The target is a DUF302 domain-containing protein from Polyporaceae.

Target sequence: MSKTVVQYTARRVTHETSLPIGEVLARLDKEINKPGGGPPLFRLLREAKDRTELEEGLNALTQGRDFVYFADSAYHRWLNTYFGTTGTPQTYVYVLGNPLIAQTMLQHDLSGALHIPPRILVTEEADAPGTRIVYDDPASTIPVPRSAGESVYAELQGAAETLSEKLEELVQTIIRQDQA

Starting nanobody, numbered sequentially along the chain: QVQLVESGGGSVQAGGSLRLSCAASGTTSSIEVMGWFRQAPGKEREGVAALFTRLRGTYYADSVKGRFTVSLDNAKNTVYLQMNSLKPEDTALYYCAARRKATPLKMKPSEYDYWGQGTQVTVSA

Co-folded model of the target and the binder:
Amino acid sequence: MSKTVVQYTARRVTHETSLPIGEVLARLDKEINKPGGGPPLFRLLREAKDRTELEEGLNALTQGRDFVYFADSAYHRWLNTYFGTTGTPQTYVYVLGNPLIAQTMLQHDLSGALHIPPRILVTEEADAPGTRIVYDDPASTIPVPRSAGESVYAELQGAAETLSEKLEELVQTIIRQDQA
Amino acid sequence: QVQLVESGGGSVQAGGSLRLSCAASGTTSSIEVMGWFRQAPGKEREGVAALFTRLRGTYYADSVKGRFTVSLDNAKNTVYLQMNSLKPEDTALYYCAARRKATPLKMKPSEYDYWGQGTQVTVSA
């Protein structure tokens, strides 16, 4: 039996917006088709019989966009229960992705599944109106060598950078202020 | 090592409002919960409201829910208790209290490490 520890530097991206969290979440839910995702997505992944069925089902779920909803957790709810409080700032962690994008990385390194699909933190600001959105940059967390001194396959690095670009574009879309 | 100073008490007619303040000084970064207790003559000290300073969750006793609001001004290390729709039953000496531990909220005086001297609130009929 053995254990290996690899240290690596990740980049944490933080966006702040004056938009209230309900508006941010409504925009996010729309961009990732939350009503159509989740259980139907997992059923498709479990039951699709071939590549054609998988691609067609995934394309239907993404609706021409990059990502589909996987799941979310509302941390403020159980924290209020545990501490006997109300009003803890809303704090959601969303899991969202696209297996058609994921395979471009996973075909090179299955350990990438640790960070695929990516997660986004969406939380209310406590001291001011507004919302904070946080994610760890996929290009800094996915193409990580298995041990010190090993190189990362260049195509894995490139695919992870593409995921980073798409994730940043999603966040920019949901926090964009209207120009009236 | 933490000092708590209350202000804002006074007399008001039923239905009126008061805002209590509790300024904290000293090693305030160690405080996880700030809260308000009250004690009417001949009664035990009871919990009124509390706020987790970092988590920001709040607690209210059933008798004050919807009427009282606890809030925090982090820049001033000051906790407020906004008391609306006051009733004669709210008449009491109000104490600010602080707790270093972030365990699940218990509104027992013995769980609080620091106390203010109290500020009187009197509500006349």

The structures and outcomes described here are computed predictions of the interface, and none has been measured at the bench.

The first variant is A102L, in the binder's CDR3, and predicted affinity increases. Alanine only grazes the target's F83, whereas leucine reaches far enough to rest against the ring, probably burying more hydrophobic surface. This becomes the running best.

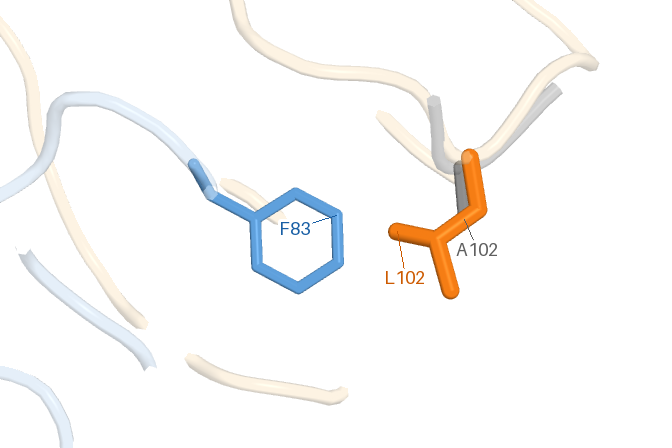
A102L beside target F83, with the old side chain in gray, the new one in orange and target residues in blue. Dashes in these pictures mark polar contacts in a single prediction; the description keeps to bonds found in a majority of the models.

L105M leaves predicted affinity about where it was. This CDR3 residue makes a backbone-to-backbone hydrogen bond with target F83, which methionine preserves. It also adds contact with target T85, to no evident benefit, so leucine stays.

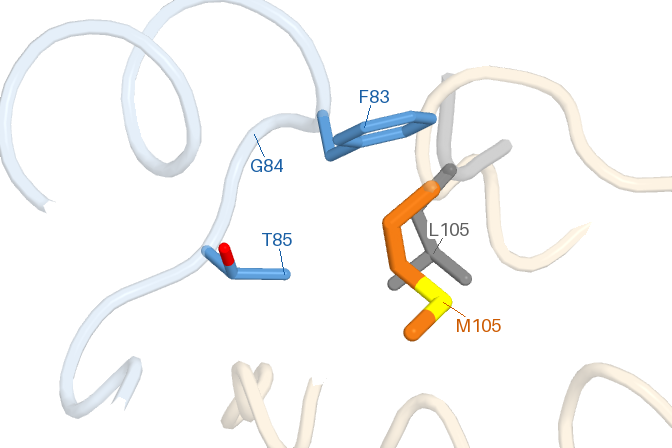
L105M with target F83, G84 and T85.

With F52L/R100S/L102A/M107V, predicted affinity again holds level. In CDR2, L52 meets target F83 and T85 just as phenylalanine does, and binder L55 gains contact with target L79. Binder positions 100 and 107 have no lasting contact before or after. Since reverting to A102 gives up useful packing against F83, something else in the set may compensate. None of it is carried forward.

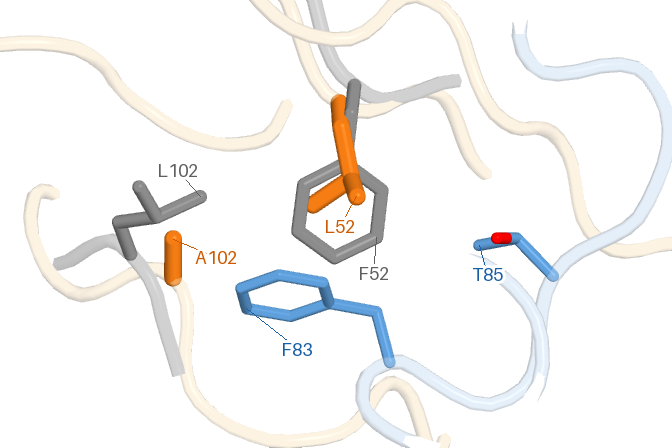
F52L and L102A with target F83 and T85.

R56G/G57A/T58K/L102A decreases predicted affinity sharply, and the nanobody can no longer be placed reliably on the target. In the running best, binder R56 lies against target P89 and A126 and forms a salt bridge with D127. Glycine can do neither, a plausible cost, although two CDR2 neighbours change and L102 is lost at the same time.

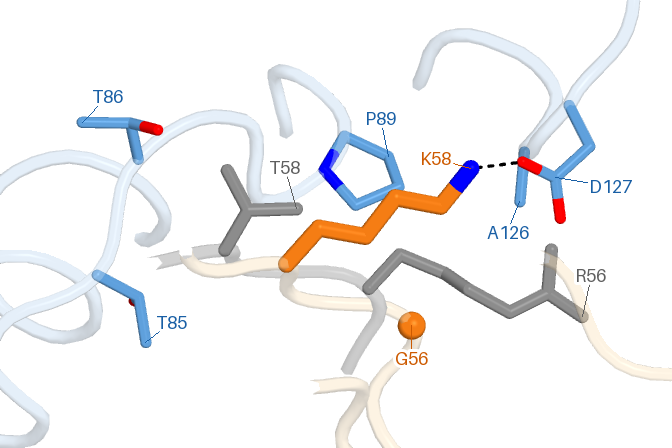
R56G and T58K with target T85, T86, P89, A126 and D127.

T58Y/L102Y/T103I/L105I also brings a large decrease in predicted affinity, with no dependable binding geometry to inspect. The three original CDR3 residues all touch target F83, while binder T58 hydrogen bonds to target T86. Two added tyrosine rings may crowd this short stretch, but their effects cannot be separated from the rest.

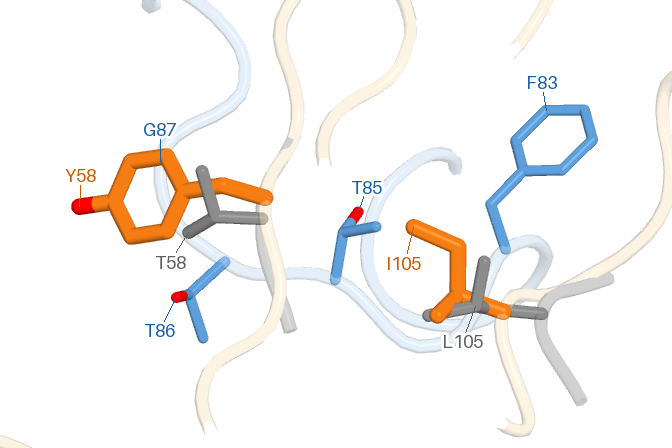
T58Y and L105I with target F83, T85, T86 and G87.

For G57A/L105G, predicted affinity falls steeply and the docking becomes uncertain. Binder G57 skims target N80 and the loop from T85 to T88, so even a methyl group may be hard to accommodate. Glycine at 105 could also loosen the CDR3 backbone that bonds to target F83.

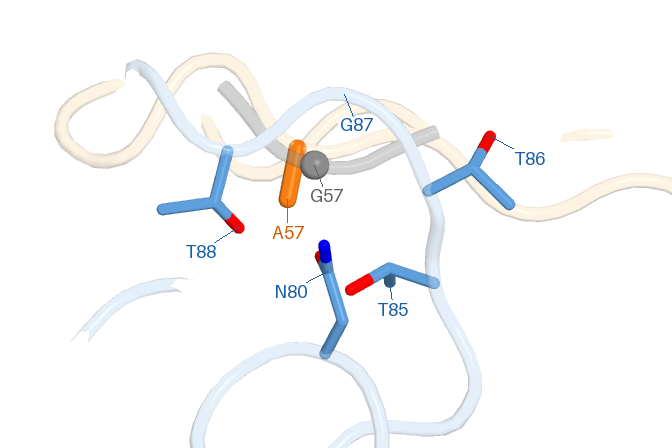
G57A with target N80, T85, T86, G87 and T88.

R56F/Y59R lowers predicted affinity greatly, again leaving the complex poorly defined. Phenylalanine could in principle cover target P89 and A126, but it has no charge to pair with D127. A new arginine at binder position 59, where tyrosine only brushes target G84, apparently cannot stand in.

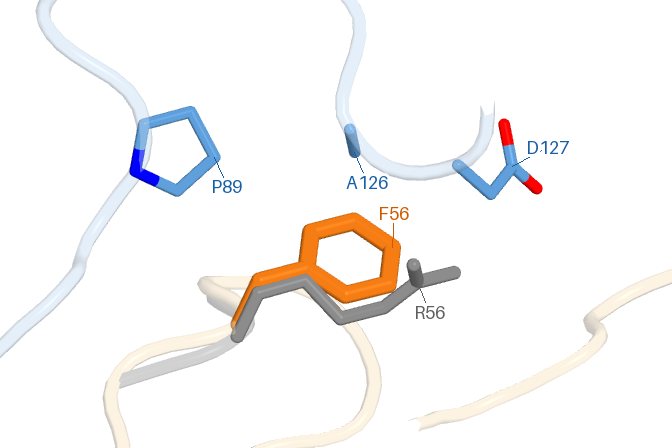
R56F with target P89, A126 and D127.

T58R on its own makes no appreciable difference to predicted affinity. Threonine's side-chain hydrogen bond to the backbone of target T86 disappears, while the bond between the two backbones survives. The hydroxyl therefore looks dispensable and a long side chain tolerable. The running best still carries only A102L.

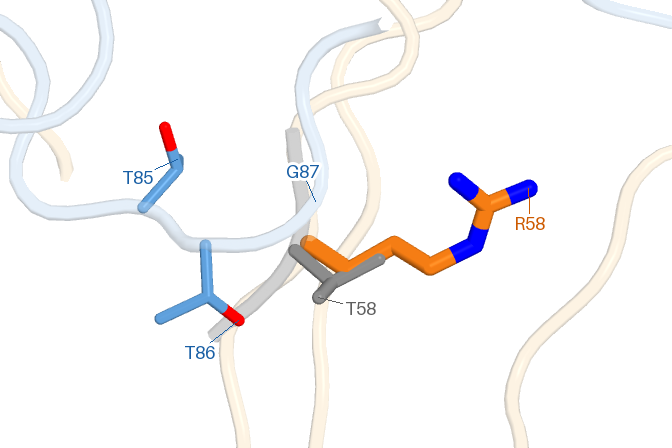
T58R with target T85, T86 and G87.

After L55T/G57S, predicted affinity is far lower and no trustworthy arrangement emerges. Binder L55 normally leans on target F83, and a shorter, more polar threonine would cover that ring less well. Serine meanwhile adds a side chain where G57 runs close to the target loop. Either could be responsible.

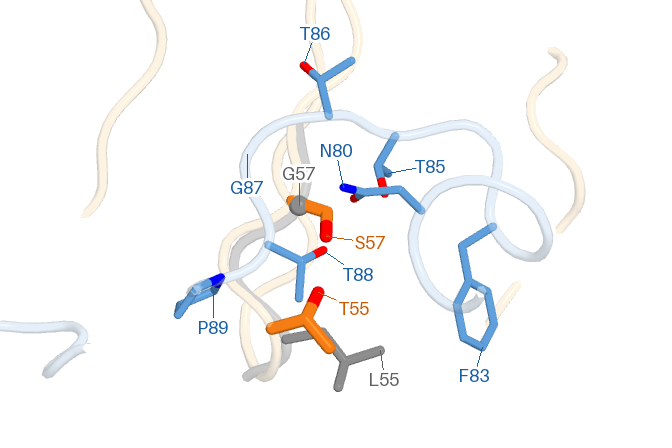
G57S and L55T laid onto the earlier design's pose, with target N80, F83 and T85 through P89.

L55T/T58Y/L102V/P104W produces another steep drop in predicted affinity, with the binder's position unresolved. Both binder leucines that engage target F83 are shortened, while large rings arrive at 58 and at 104, where proline sits against target Y82. Lost packing and new crowding are both possible.

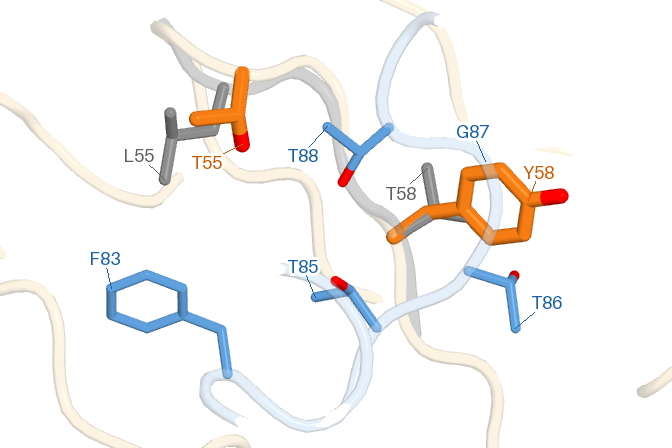
T58Y and L55T overlaid on the earlier design's pose, with target F83 and T85 through T88.

With E32K/F52L/R100K/M107L, predicted affinity decreases. Binder L52 keeps the contacts with target F83 and T85, and the other three positions, including 32 in CDR1, make no persistent contact in either form. Elsewhere, binder P104 loses its packing against target Y82. That suggests an indirect shift in CDR3, though the contacts do not reveal its cause.

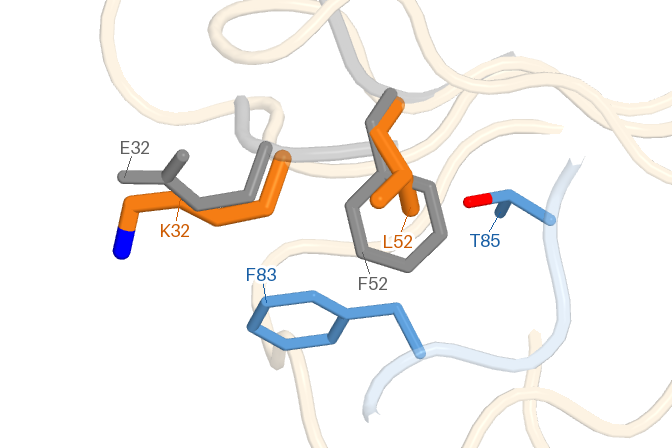
F52L and E32K with target F83 and T85.

F52W/L55R/T58F/L102F cuts predicted affinity severely, and the model settles on no reliable complex. Binder residues 52, 55 and 102 converge on target F83, and all three grow at once, with 55 also acquiring a charge. This may simply overfill a hydrophobic cluster.

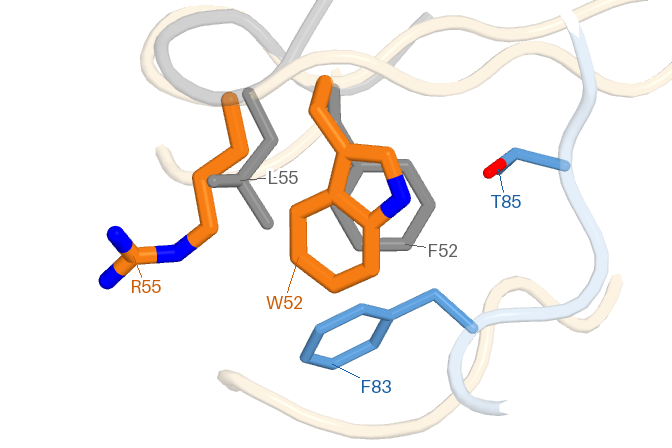
L55R and F52W placed on the earlier design's pose, with target F83 and T85.

Under F52H/L55Y/G57R/Y59R, predicted affinity likewise decreases a great deal, and the new contacts cannot be read with confidence. Two hydrophobic partners of target F83 become more polar, and a long arginine replaces the glycine beside the target loop. Both kinds of change seem ill suited to this close approach.

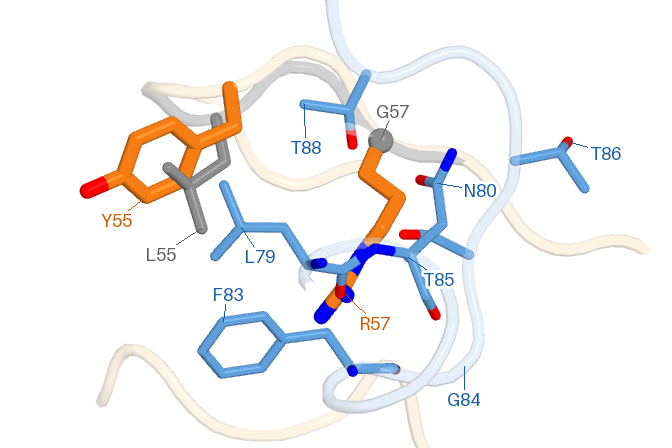
L55Y and G57R superimposed on the earlier design's pose, with target L79, N80, F83 through T86, and T88.

F52L/T58Q increases predicted affinity. Binder L52 retains target F83 and T85, Q58 retains the backbone bond to T86, and binder L105 now also settles against T85. A smaller residue at 52 may let the loops seat better, but F52L has already appeared in a neutral and an unfavorable combination, so the credit belongs to the pair. Both join A102L in the running best.

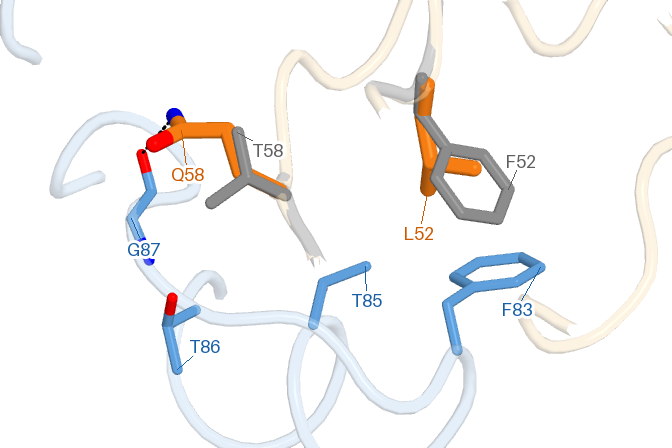
T58Q and F52L with target F83, T85, T86 and G87.

On that background, E32L/Q58K/E111Q/D113K reduces predicted affinity. Binder K58 still bonds to the backbone of target T86, and the other mutated positions have no stable target contact, yet binder P104 loses its packing against target F83. These mutations make the nanobody considerably more positive, which might disturb its loops indirectly.

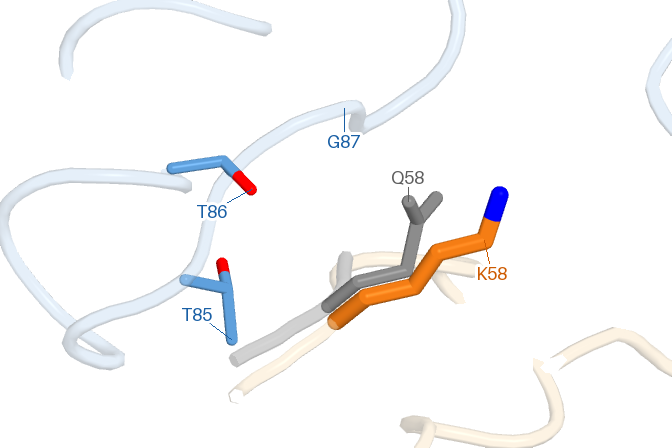
Q58K with target T85, T86 and G87.

Q58N/Y59I/L102F/T103S sends predicted affinity far down. Binder N58 actually adds a hydrogen bond to target T86, F102 still meets target F83, and positions 59 and 103 keep their glancing contacts. The one visible loss is between binder L52 and target T85. The larger F102 might displace its neighbours, but the contacts hardly explain so large a decrease.

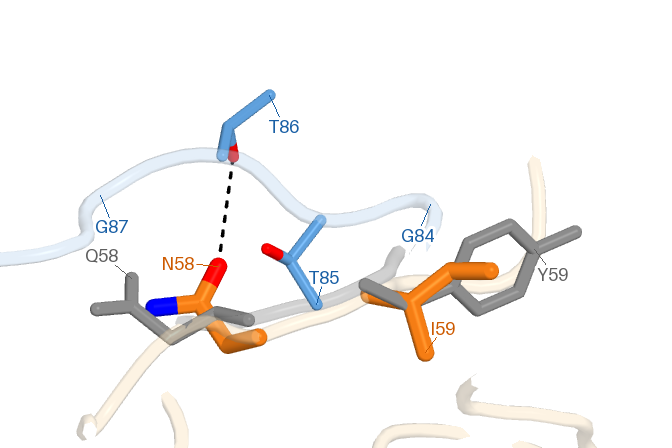
Q58N and Y59I with target G84, T85, T86 and G87.

With Q58R/T103G/P104Y/L105I, predicted affinity rises. Where binder P104 engages only target F83, Y104 spreads across Y82, F83 and G84. Binder R58 keeps the backbone bond to target T86 and adds a hydrogen bond to the backbone of G87. Binder I105 gives up target T85 but holds the backbone bond to F83, which G103 touches only lightly, as threonine did. The broader aromatic contact and the extra bond are plausible contributors, though neither is tested alone on this background. All four mutations are kept.

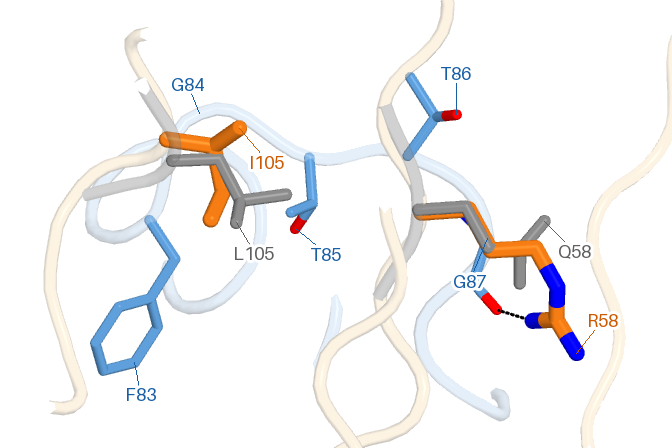
Q58R and L105I with target F83 through G87.

That variant is the best overall. It differs from the start by F52L/T58R/A102L/T103G/P104Y/L105I and has much higher predicted affinity, although confidence in its modelled interface is only moderate.

Final sequence: QVQLVESGGGSVQAGGSLRLSCAASGTTSSIEVMGWFRQAPGKEREGVAALLTRLRGRYYADSVKGRFTVSLDNAKNTVYLQMNSLKPEDTALYYCAARRKLGYIKMKPSEYDYWGQGTQVTVSA

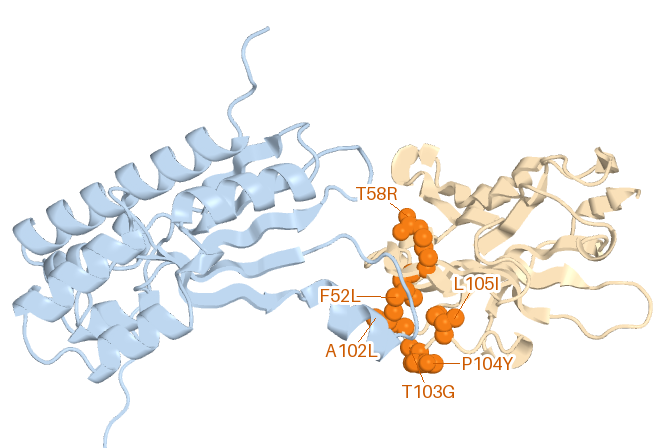
The whole final complex, with the target in pale blue, the binder in pale orange and side chains that differ from the start as orange spheres.

The predictions favor a binder that surrounds target F83, at the end of a helix, with medium-sized hydrophobic side chains: leucines at 52, 55 and 102, of which only L102 has its benefit isolated. In the best combination, tyrosine at binder 104 extends this patch over target Y82 and G84, and arginine at binder 56 pairs with target D127. Binder positions 58 and 105 supply backbone hydrogen bonds to target T86 and F83 and allow some choice: threonine, glutamine or arginine at 58, and leucine, methionine or isoleucine at 105.

The predictions disfavor every variant that replaces binder L55, R56, G57 or Y59, or puts an aromatic ring at 58 or 102. Those mutations always come with others, so they are cautions rather than individually established rules. Mutations away from the contact surface also deserve care, and an extra contact or hydrogen bond does not by itself ensure higher predicted affinity.